# Shaping a nanobody against an Fe-S oxidoreductase

The target is an Fe-S oxidoreductase from Microbacteriaceae, possibly a single domain of it: MRLGVRWNSREVPHPSVPEPLHSAIHAQEAEHRDAEAWTLTWLEGRAHCRLDALVLVAEQPDGSVSVTSLVGDALSADDDDDDWLT

The starting nanobody, numbered sequentially rather than by an antibody scheme: QVQLQESGGGLEQAGDSLRLSCAASGLTSSDALYGWFRQAPGKEREFVAYIDTKYDYTYYTNSVKGRFTISRDNAKNTVYLQMNSLKPEDTAVYYCARSAEGYIDDDDGYYDYWGQGTQVTVSS

Modelled complex:
């Protein structure tokens, strides 16, 4: 049993990464150009690919791919607002 | 050589709390994935929670969300599992696991290090 495997953002994904996740992975790399690395974990028989602490790309039980932002707490906007907004 | 030692298991009543510890020694890097897994008699070992210590990112299986908290103390190379609102179905041997030194970044695979487990028993 293994906890996870890691590869650098925008490099070829580790061979263990299921192919259905590749397009979402590439899309998230474009969204997060400063991100450093992906971590693949196998949780309850499904692949979870997390980019730094920014986004989670995961297999769902129904076979679909989900993308979940991990920085959904925009309440910390008081530390830096130049990308923020509007 | 990396070694993991779990401690803190015991007998509890439903609704009680318990904190497990996983002390790591022989490390050359503090950055790792640490996981807690558990195995009830006659069942497969199942994932409980992990922490990525580089990013302070935590993830929990659904059955423990809101009840269990994984945390770490890098100064002591120790990871904790705080288990609140214990239920009889939490009864299991709990294992700590760690990724290889640093993050595994390879085509060759990787090692996980495992402790020997600590028993948690929750009576109703």
């Amino acid at each position: 049993m293994r906890l996870g495997v890691r590869w650098n953002s925008r490099e070829v994904p580790h061979p263990s990464v299921p192919e259905p996740l590749h397009s979402a992975i590439h899309a998230q790399e474009a969204e997060h150009r400063d991100a450093e690395a992906w971590t693949l974990t196998w949780l309850e028989g499904r692949a979870h690919c997390r980019l730094d602490a920014l986004v989670l790309v995961a297999e769902q039980p129904d076979g679909s791919v989900s993308v979940t932002s991990l920085v959904g707490d925009a309440l910390s906007a008081d530390d830096d607002d130049d990308d923020w907004l509007t | 050589q990396v070694q993991l030692q779990e401690s803190g298991g015991g007998l509890e009543q439903a609704g009680d709390s318990l904190r497990l510890s996983c002390a790591a020694s022989g490390l050359t890097s503090s950055d790792a994935l640490y996981g807690w897994f558990r195995q009830a008699p006659g069942k497969e070992r199942e994932f409980v929670a992990y922490i990525d210590t580089k990013y302070d990112y935590t993830y929990y299986t659904n059955s423990v969300k809101g009840r269990f908290t994984i945390s770490r103390d890098n100064a002591k190379n120790t990871v904790y599992l705080q288990m609140n609102s214990l239920k009889p179905e939490d009864t299991a041997v709990y294992y700590c696991a760690r990724s290889a030194e640093g993050y595994i970044d390879d085509d060759d695979g990787y090692y996980d290090y495992w402790g020997q487990g600590t028993q948690v028993t929750v009576s109703s």

Every structure and outcome here comes from computational prediction, not from measurement.

## Around the target's Leu3 and Arg50

Is R98Q, in the binder's CDR3, worth pursuing? No, it is predicted to bind far worse than the starting design, which remains the template, the best design so far and the one the next swap is made on. The binder's Arg98 only grazes the target's Leu3, yet with glutamine the nanobody cannot be placed reliably. So slight a contact does not explain the loss; the positive charge may help organize CDR3.

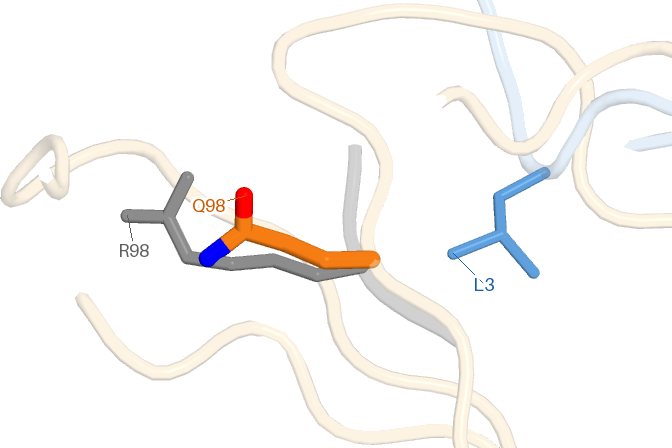
R98Q laid onto the earlier pose near the target's Leu3, with the old side chain gray, the new one orange and target residues blue. In every panel, a dashed line is a polar contact in that particular model; a bond that most other predictions lack is treated as absent in the text.

How does the Y50M variant, altered in CDR2, bind compared with the template? It is predicted to bind more weakly, and is dropped. The binder's Tyr50 rests against the target's strand residues Thr41 and Leu43 and hydrogen bonds to its Arg50. Methionine yields no dependable complex, perhaps because it offers neither the flat ring nor the hydroxyl.

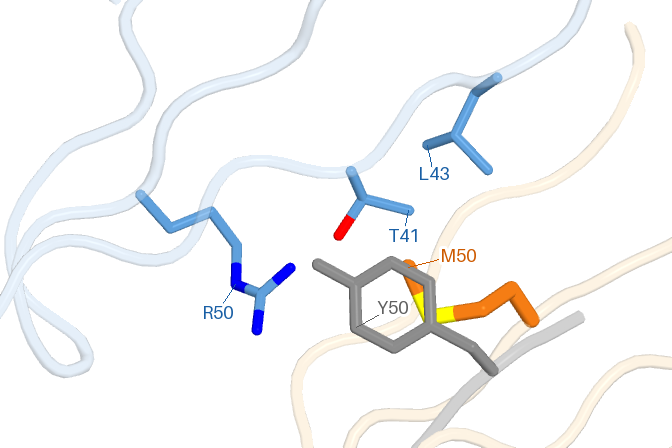
Y50M with the target's Thr41, Leu43 and Arg50.

Suppose Y55E is present in CDR2: does the nanobody become a poorer binder? Yes, the prediction is a poorer one, so the template stands. The binder's Tyr55 touches and hydrogen bonds to the target's Asp52, whereas glutamate leaves the binding mode uncertain. A negative side chain beside that aspartate is a likely source of repulsion.

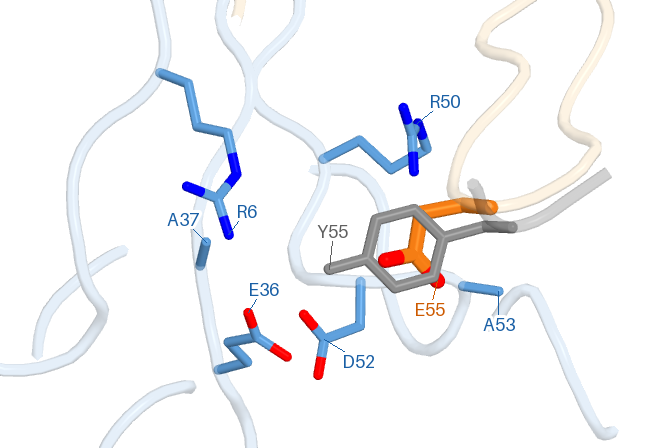
Y55E with target residues including Arg6, Glu36 and Asp52.

Is Y55F, at the same position, bad news for binding? No, it is predicted to be good news, and it joins the template. Phenylalanine gives up the hydrogen bond to the target's Asp52 but still touches that residue, and also meets the target's Arg6, Glu36 and Ala37. The broader packing may outweigh both the missing bond and a contact lost between the binder's Tyr50 and the target's Leu43.

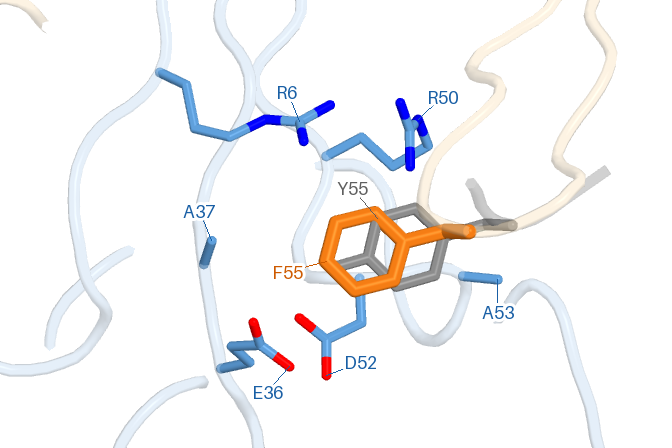
Y55F with target residues including Arg6, Glu36, Ala37 and Asp52.

Is the Y50E variant predicted to bind more strongly? No, it appears to bind far more weakly, and is discarded. In this template the binder's Tyr50 lies against the target's Thr41 and hydrogen bonds to its Arg50. Glutamate could in principle pair with that arginine, but no reliable arrangement emerges. The site seems to prefer an aromatic ring to a charge that is costly to bury.

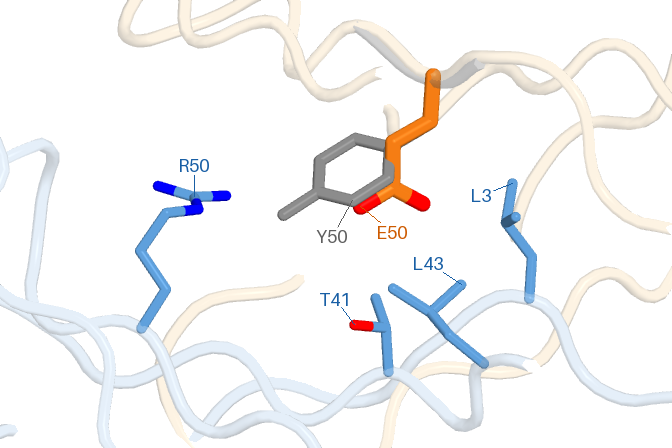
Y50E laid onto the earlier pose, with the target's Leu3, Thr41, Leu43 and Arg50.

## The target's N-terminal stretch and its neighbors

Is D112T, in CDR3, worth pursuing? Not for binding, which is predicted to be about unchanged, so aspartate stays. The binder's Asp112 sits against the target's Arg2 and Leu3 and hydrogen bonds to the Leu3 backbone. Threonine keeps no consistent contact with the target, which suggests that these interactions are dispensable in this template.

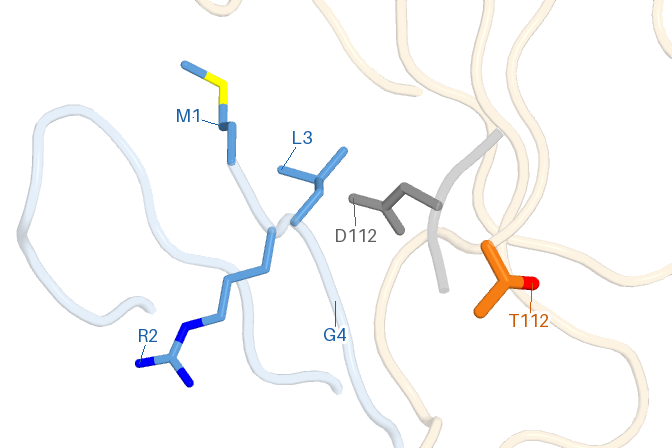
D112T with the target's Met1, Arg2, Leu3 and Gly4.

How does F55K, in CDR2, compare with the template? It is predicted to bind far more weakly, and phenylalanine is retained. The binder's Phe55 contacts the target's Arg6, Glu36, Ala37 and Asp52, while the lysine variant has no trustworthy placement. The two acids might seem to invite a positive charge, but lysine lacks the ring's packing surface and could be repelled by Arg6.

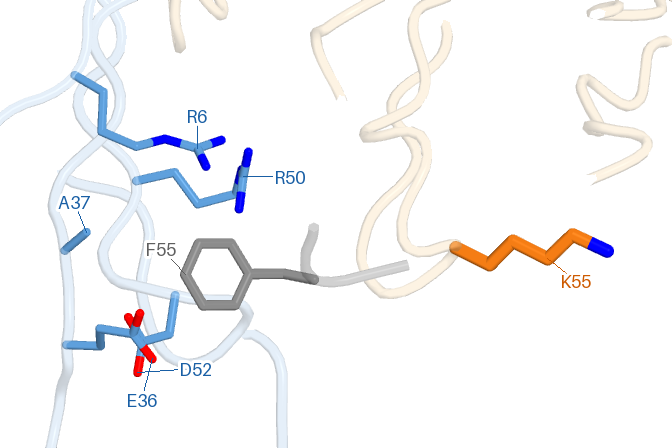
F55K laid onto the earlier pose, with target residues including Arg6, Glu36 and Asp52.

Suppose CDR3 carries G102L: is the nanobody a poorer binder? No, it is predicted to be a far better one, and becomes the template. The binder's Gly102 has no lasting contact with the target. Leucine lies against the target's Gly4 and Arg6, and its backbone hydrogen bonds to the backbone of Arg6.

The pose also shifts, and the binder's Thr61 gains a hydrogen bond to the target's Glu44. Leucine plausibly both adds packing surface and steadies a flexible loop against the target's strand.

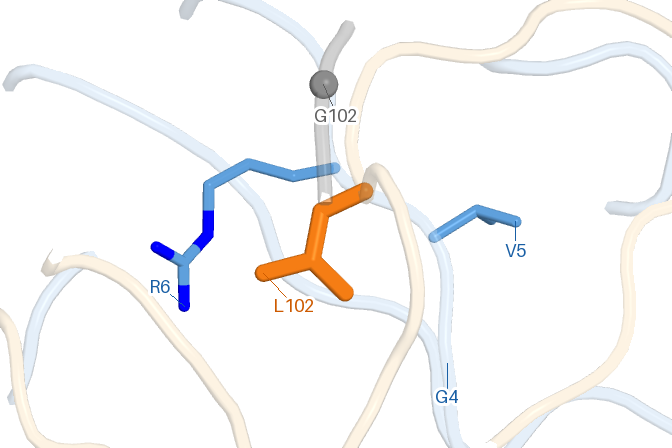
G102L with the target's Gly4, Val5 and Arg6, the old binder laid onto the new pose.

Is K54H, in CDR2, bad news for binding? Yes, it is predicted to be very bad news, and is not kept. The binder's Lys54 forms a salt bridge with the target's Glu36, and with histidine the complex is no longer well defined. Shorter and mostly uncharged at neutral pH, histidine probably cannot maintain that pairing.

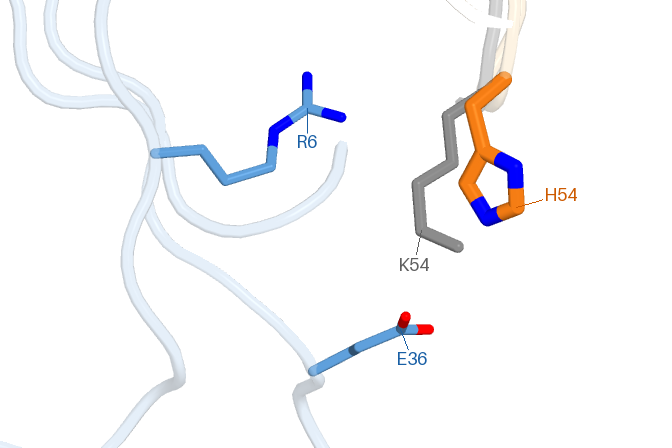
K54H laid onto the earlier pose, with the target's Arg6 and Glu36.

Is G35M, in CDR1, predicted to strengthen binding? Yes, the variant appears to bind more strongly, and the swap is carried forward. The binder's Gly35 hardly reaches the target's Leu3, whereas methionine settles against both Leu3 and Thr41, probably filling a space with its flexible, nonpolar side chain.

Elsewhere, the binder's Glu101 gains a backbone hydrogen bond to the target's Arg2. In exchange, the binder's Leu33 and Tyr50 lose touch with the target's Leu3 and Thr41 respectively, and its Ile104 loses a backbone hydrogen bond to the target's His14.

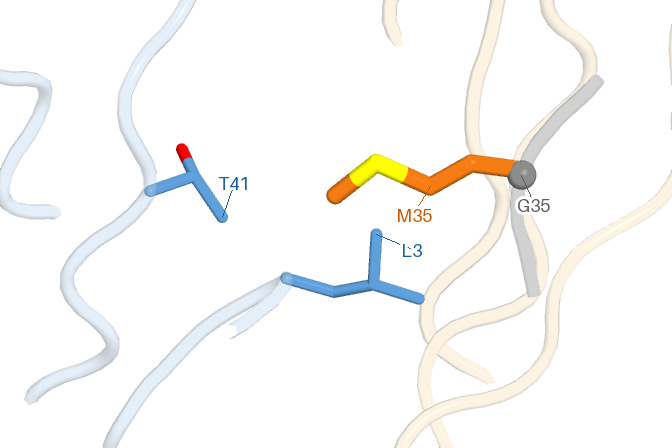
G35M with the target's Leu3 and Thr41.

Is I104N, in CDR3, worth pursuing? Not for binding; the prediction is about the same, and the template keeps isoleucine. The binder's Ile104 only brushes the target's Arg2, while asparagine makes a backbone hydrogen bond to it, and the binder's Ser99 comes against the target's Leu3. New contacts need not bring a gain, perhaps because a hydrogen bond can simply replace one made with water.

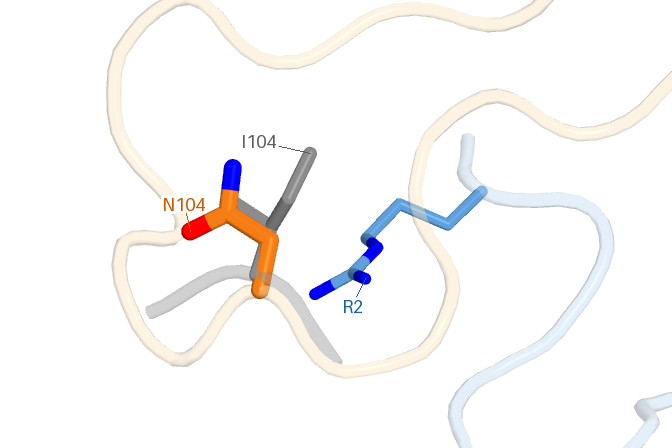
I104N with the target's Arg2.

## CDR2 and the target's strands

How does D52W, in the binder's CDR2, compare with the template? It is predicted to bind far more weakly, and is set aside. The binder's own Asp52 forms salt bridges with the target's Arg6 and Arg50 and nestles against the latter. Tryptophan gives no convincing complex, probably because it removes the charge that pairs with both arginines and adds considerable bulk.

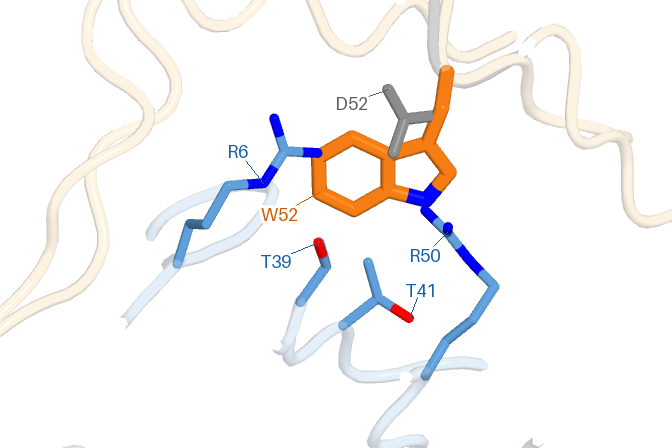
D52W laid onto the earlier pose, with the target's Arg6, Thr39, Thr41 and Arg50.

Suppose F55Y restores the original tyrosine: is the nanobody a poorer binder? No, it is predicted to be about as good as before, and Phe55 stays. The phenylalanine now touches the target's Arg6 and Asp52. Tyrosine trades the Arg6 contact for a hydrogen bond to that aspartate, and the binder's Tyr57 parts from the target's Ala53. Phenylalanine's earlier advantage thus seems to depend on its surroundings, which have since changed.

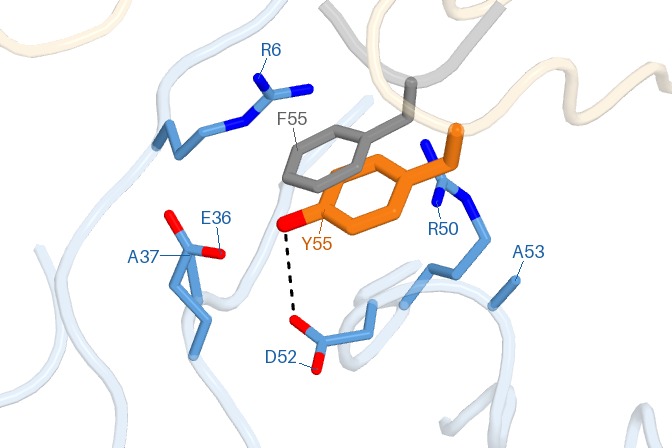
F55Y with target residues including Arg6, Asp52 and Ala53.

Is Y50I, also in CDR2, bad news for binding? Yes, predicted binding is weaker, so tyrosine remains. Here the binder's Tyr50 leans on the target's Leu43 and hydrogen bonds to its Arg50. Isoleucine only skims the target's Thr41 and Leu43, and the binder's Tyr57 loses contact with the target's Ala53. Together with the methionine trial, this suggests that hydrophobicity is not enough without tyrosine's reach and hydrogen bond.

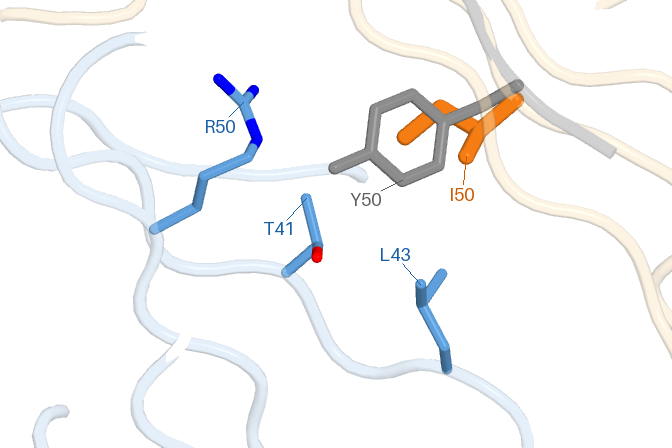
Y50I with the target's Thr41, Leu43 and Arg50.

## CDR3 along the target's Arg2 to Trp7

Is the D112V variant predicted to bind more strongly? No, it appears to bind far more weakly, and is dropped. The binder's Asp112 contacts the target's Arg2 and Leu3 and bonds to the Leu3 backbone; with valine, the nanobody's placement is uncertain. Lost contacts alone do not explain this, since threonine loses them harmlessly in an earlier template. Valine has threonine's shape without its hydroxyl, so polarity may be what matters.

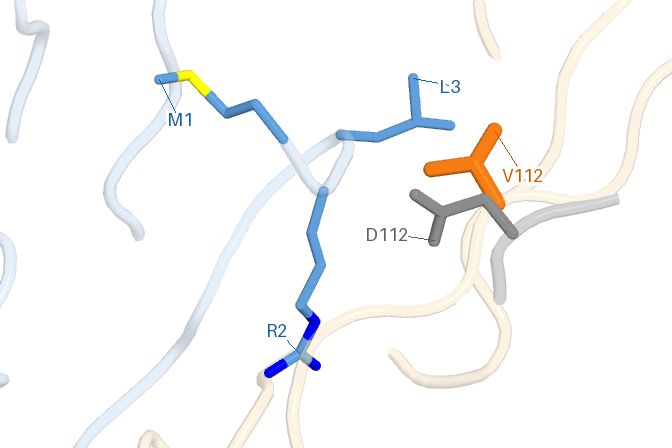
D112V laid onto the earlier pose, with the target's Met1, Arg2 and Leu3.

Is L102Q worth pursuing? No, it is predicted to bind worse, and the template is unchanged. The binder's Leu102 fits against the target's Gly4 and Arg6 and pairs backbones with Arg6. Glutamine holds no consistent contact, and the binder's Glu101 loses its backbone hydrogen bond to the target's Arg2. The backbone pairing seems to rely on a suitable side chain to seat the loop.

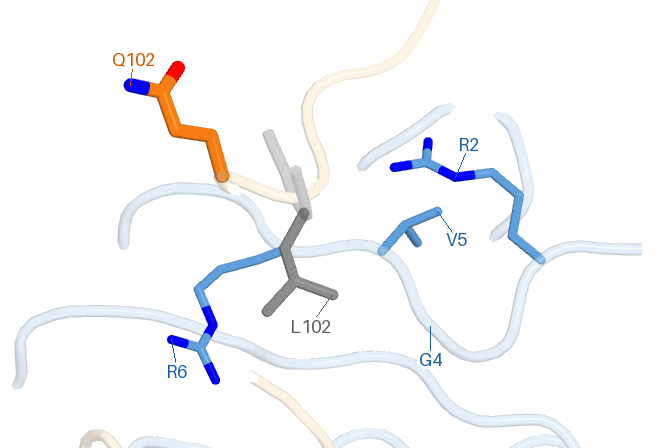
L102Q with the target's Arg2, Gly4, Val5 and Arg6.

How does the R98K variant bind compared with the template? It is predicted to bind much as the template does, and is not adopted. Lysine, like arginine, makes only glancing contact with the target's Leu3, though the binder's Ser99 now meets that leucine. Set beside the earlier glutamine trial, this hints that positive charge matters at position 98, for reasons the target contacts do not reveal.

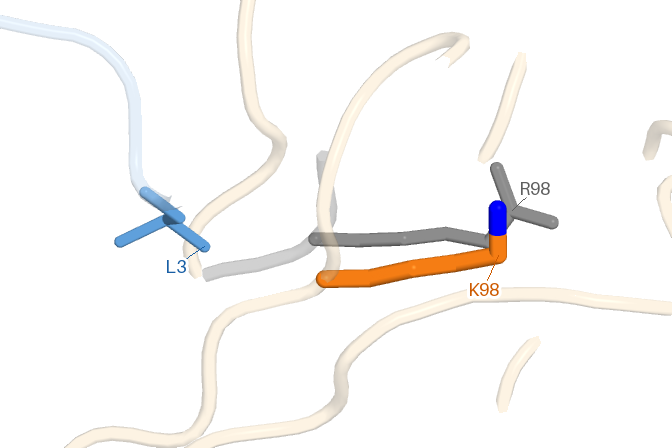
R98K with the target's Leu3.

Suppose Y103F is present: does the nanobody become a poorer binder? No, it is expected to be about as good as before, and tyrosine stays. Either ring lies against the target's Arg6 and Trp7. The aromatic surface appears to do the work, with little help from the hydroxyl.

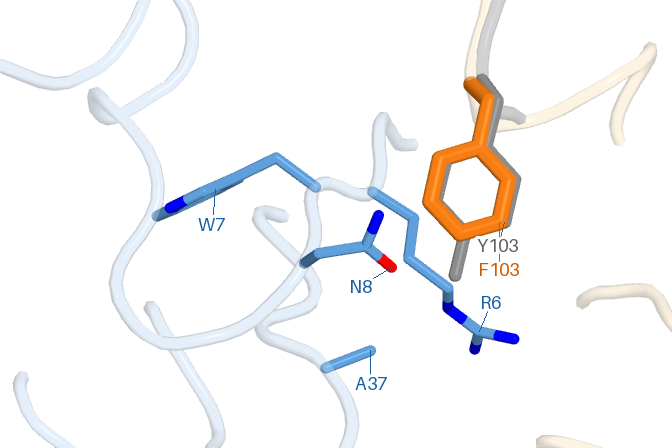
Y103F with the target's Arg6, Trp7, Asn8 and Ala37.

Is L102Y bad news for binding? Yes, it is predicted to weaken binding, so leucine is kept. Where the binder's Leu102 covers the target's Gly4 and Arg6, tyrosine scarcely meets Arg6. The backbone pairing with Arg6 passes to the binder's Tyr103, and its Glu101 loses the backbone hydrogen bond to the target's Arg2. The larger ring may fit poorly and push the loop out of register.

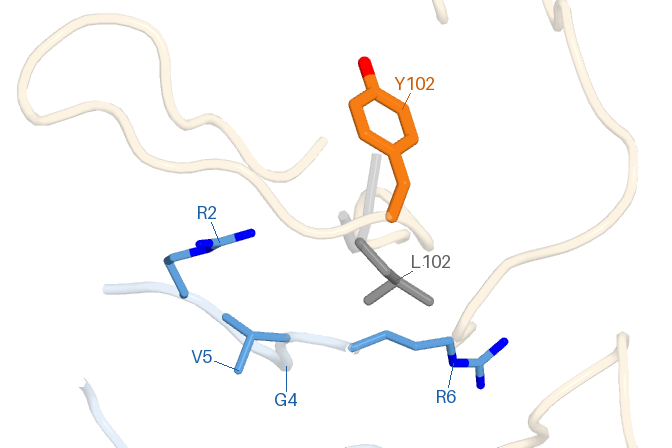
L102Y with the target's Arg2, Gly4, Val5 and Arg6.

## The whole interface

The best design carries G35M, Y55F and G102L, and is predicted to bind far better than the start, with a confidently modelled interface: QVQLQESGGGLEQAGDSLRLSCAASGLTSSDALYMWFRQAPGKEREFVAYIDTKFDYTYYTNSVKGRFTISRDNAKNTVYLQMNSLKPEDTAVYYCARSAELYIDDDDGYYDYWGQGTQVTVSS

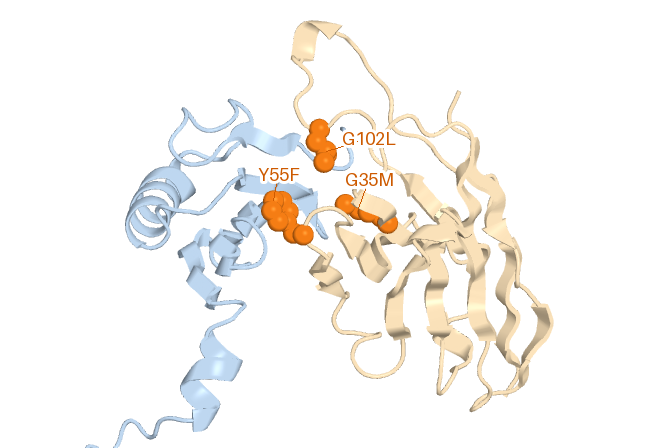
The final complex, with the target pale blue, the binder pale orange and the side chains that differ from the start as orange spheres.

Along the target's N-terminal stretch, the predictions favor nonpolar side chains of moderate size: methionine at binder position 35, against the target's Leu3 and Thr41, and leucine at 102, against its Gly4 and Arg6. Glycine does worse at both, as do glutamine and tyrosine at 102. At binder position 103, either tyrosine or phenylalanine serves.

In the binder's CDR2, they favor Asp52 to pair with the target's Arg6 and Arg50, Lys54 to pair with its Glu36, and Tyr50 to reach its Arg50. Position 55 does best with an aromatic ring, with phenylalanine and tyrosine comparable in the final setting.

The predictions argue against methionine, isoleucine or glutamate at binder position 50, tryptophan at 52, histidine at 54 and either charge at 55. They also favor keeping 98 positive and 112 polar, although direct contacts do not fully account for either preference.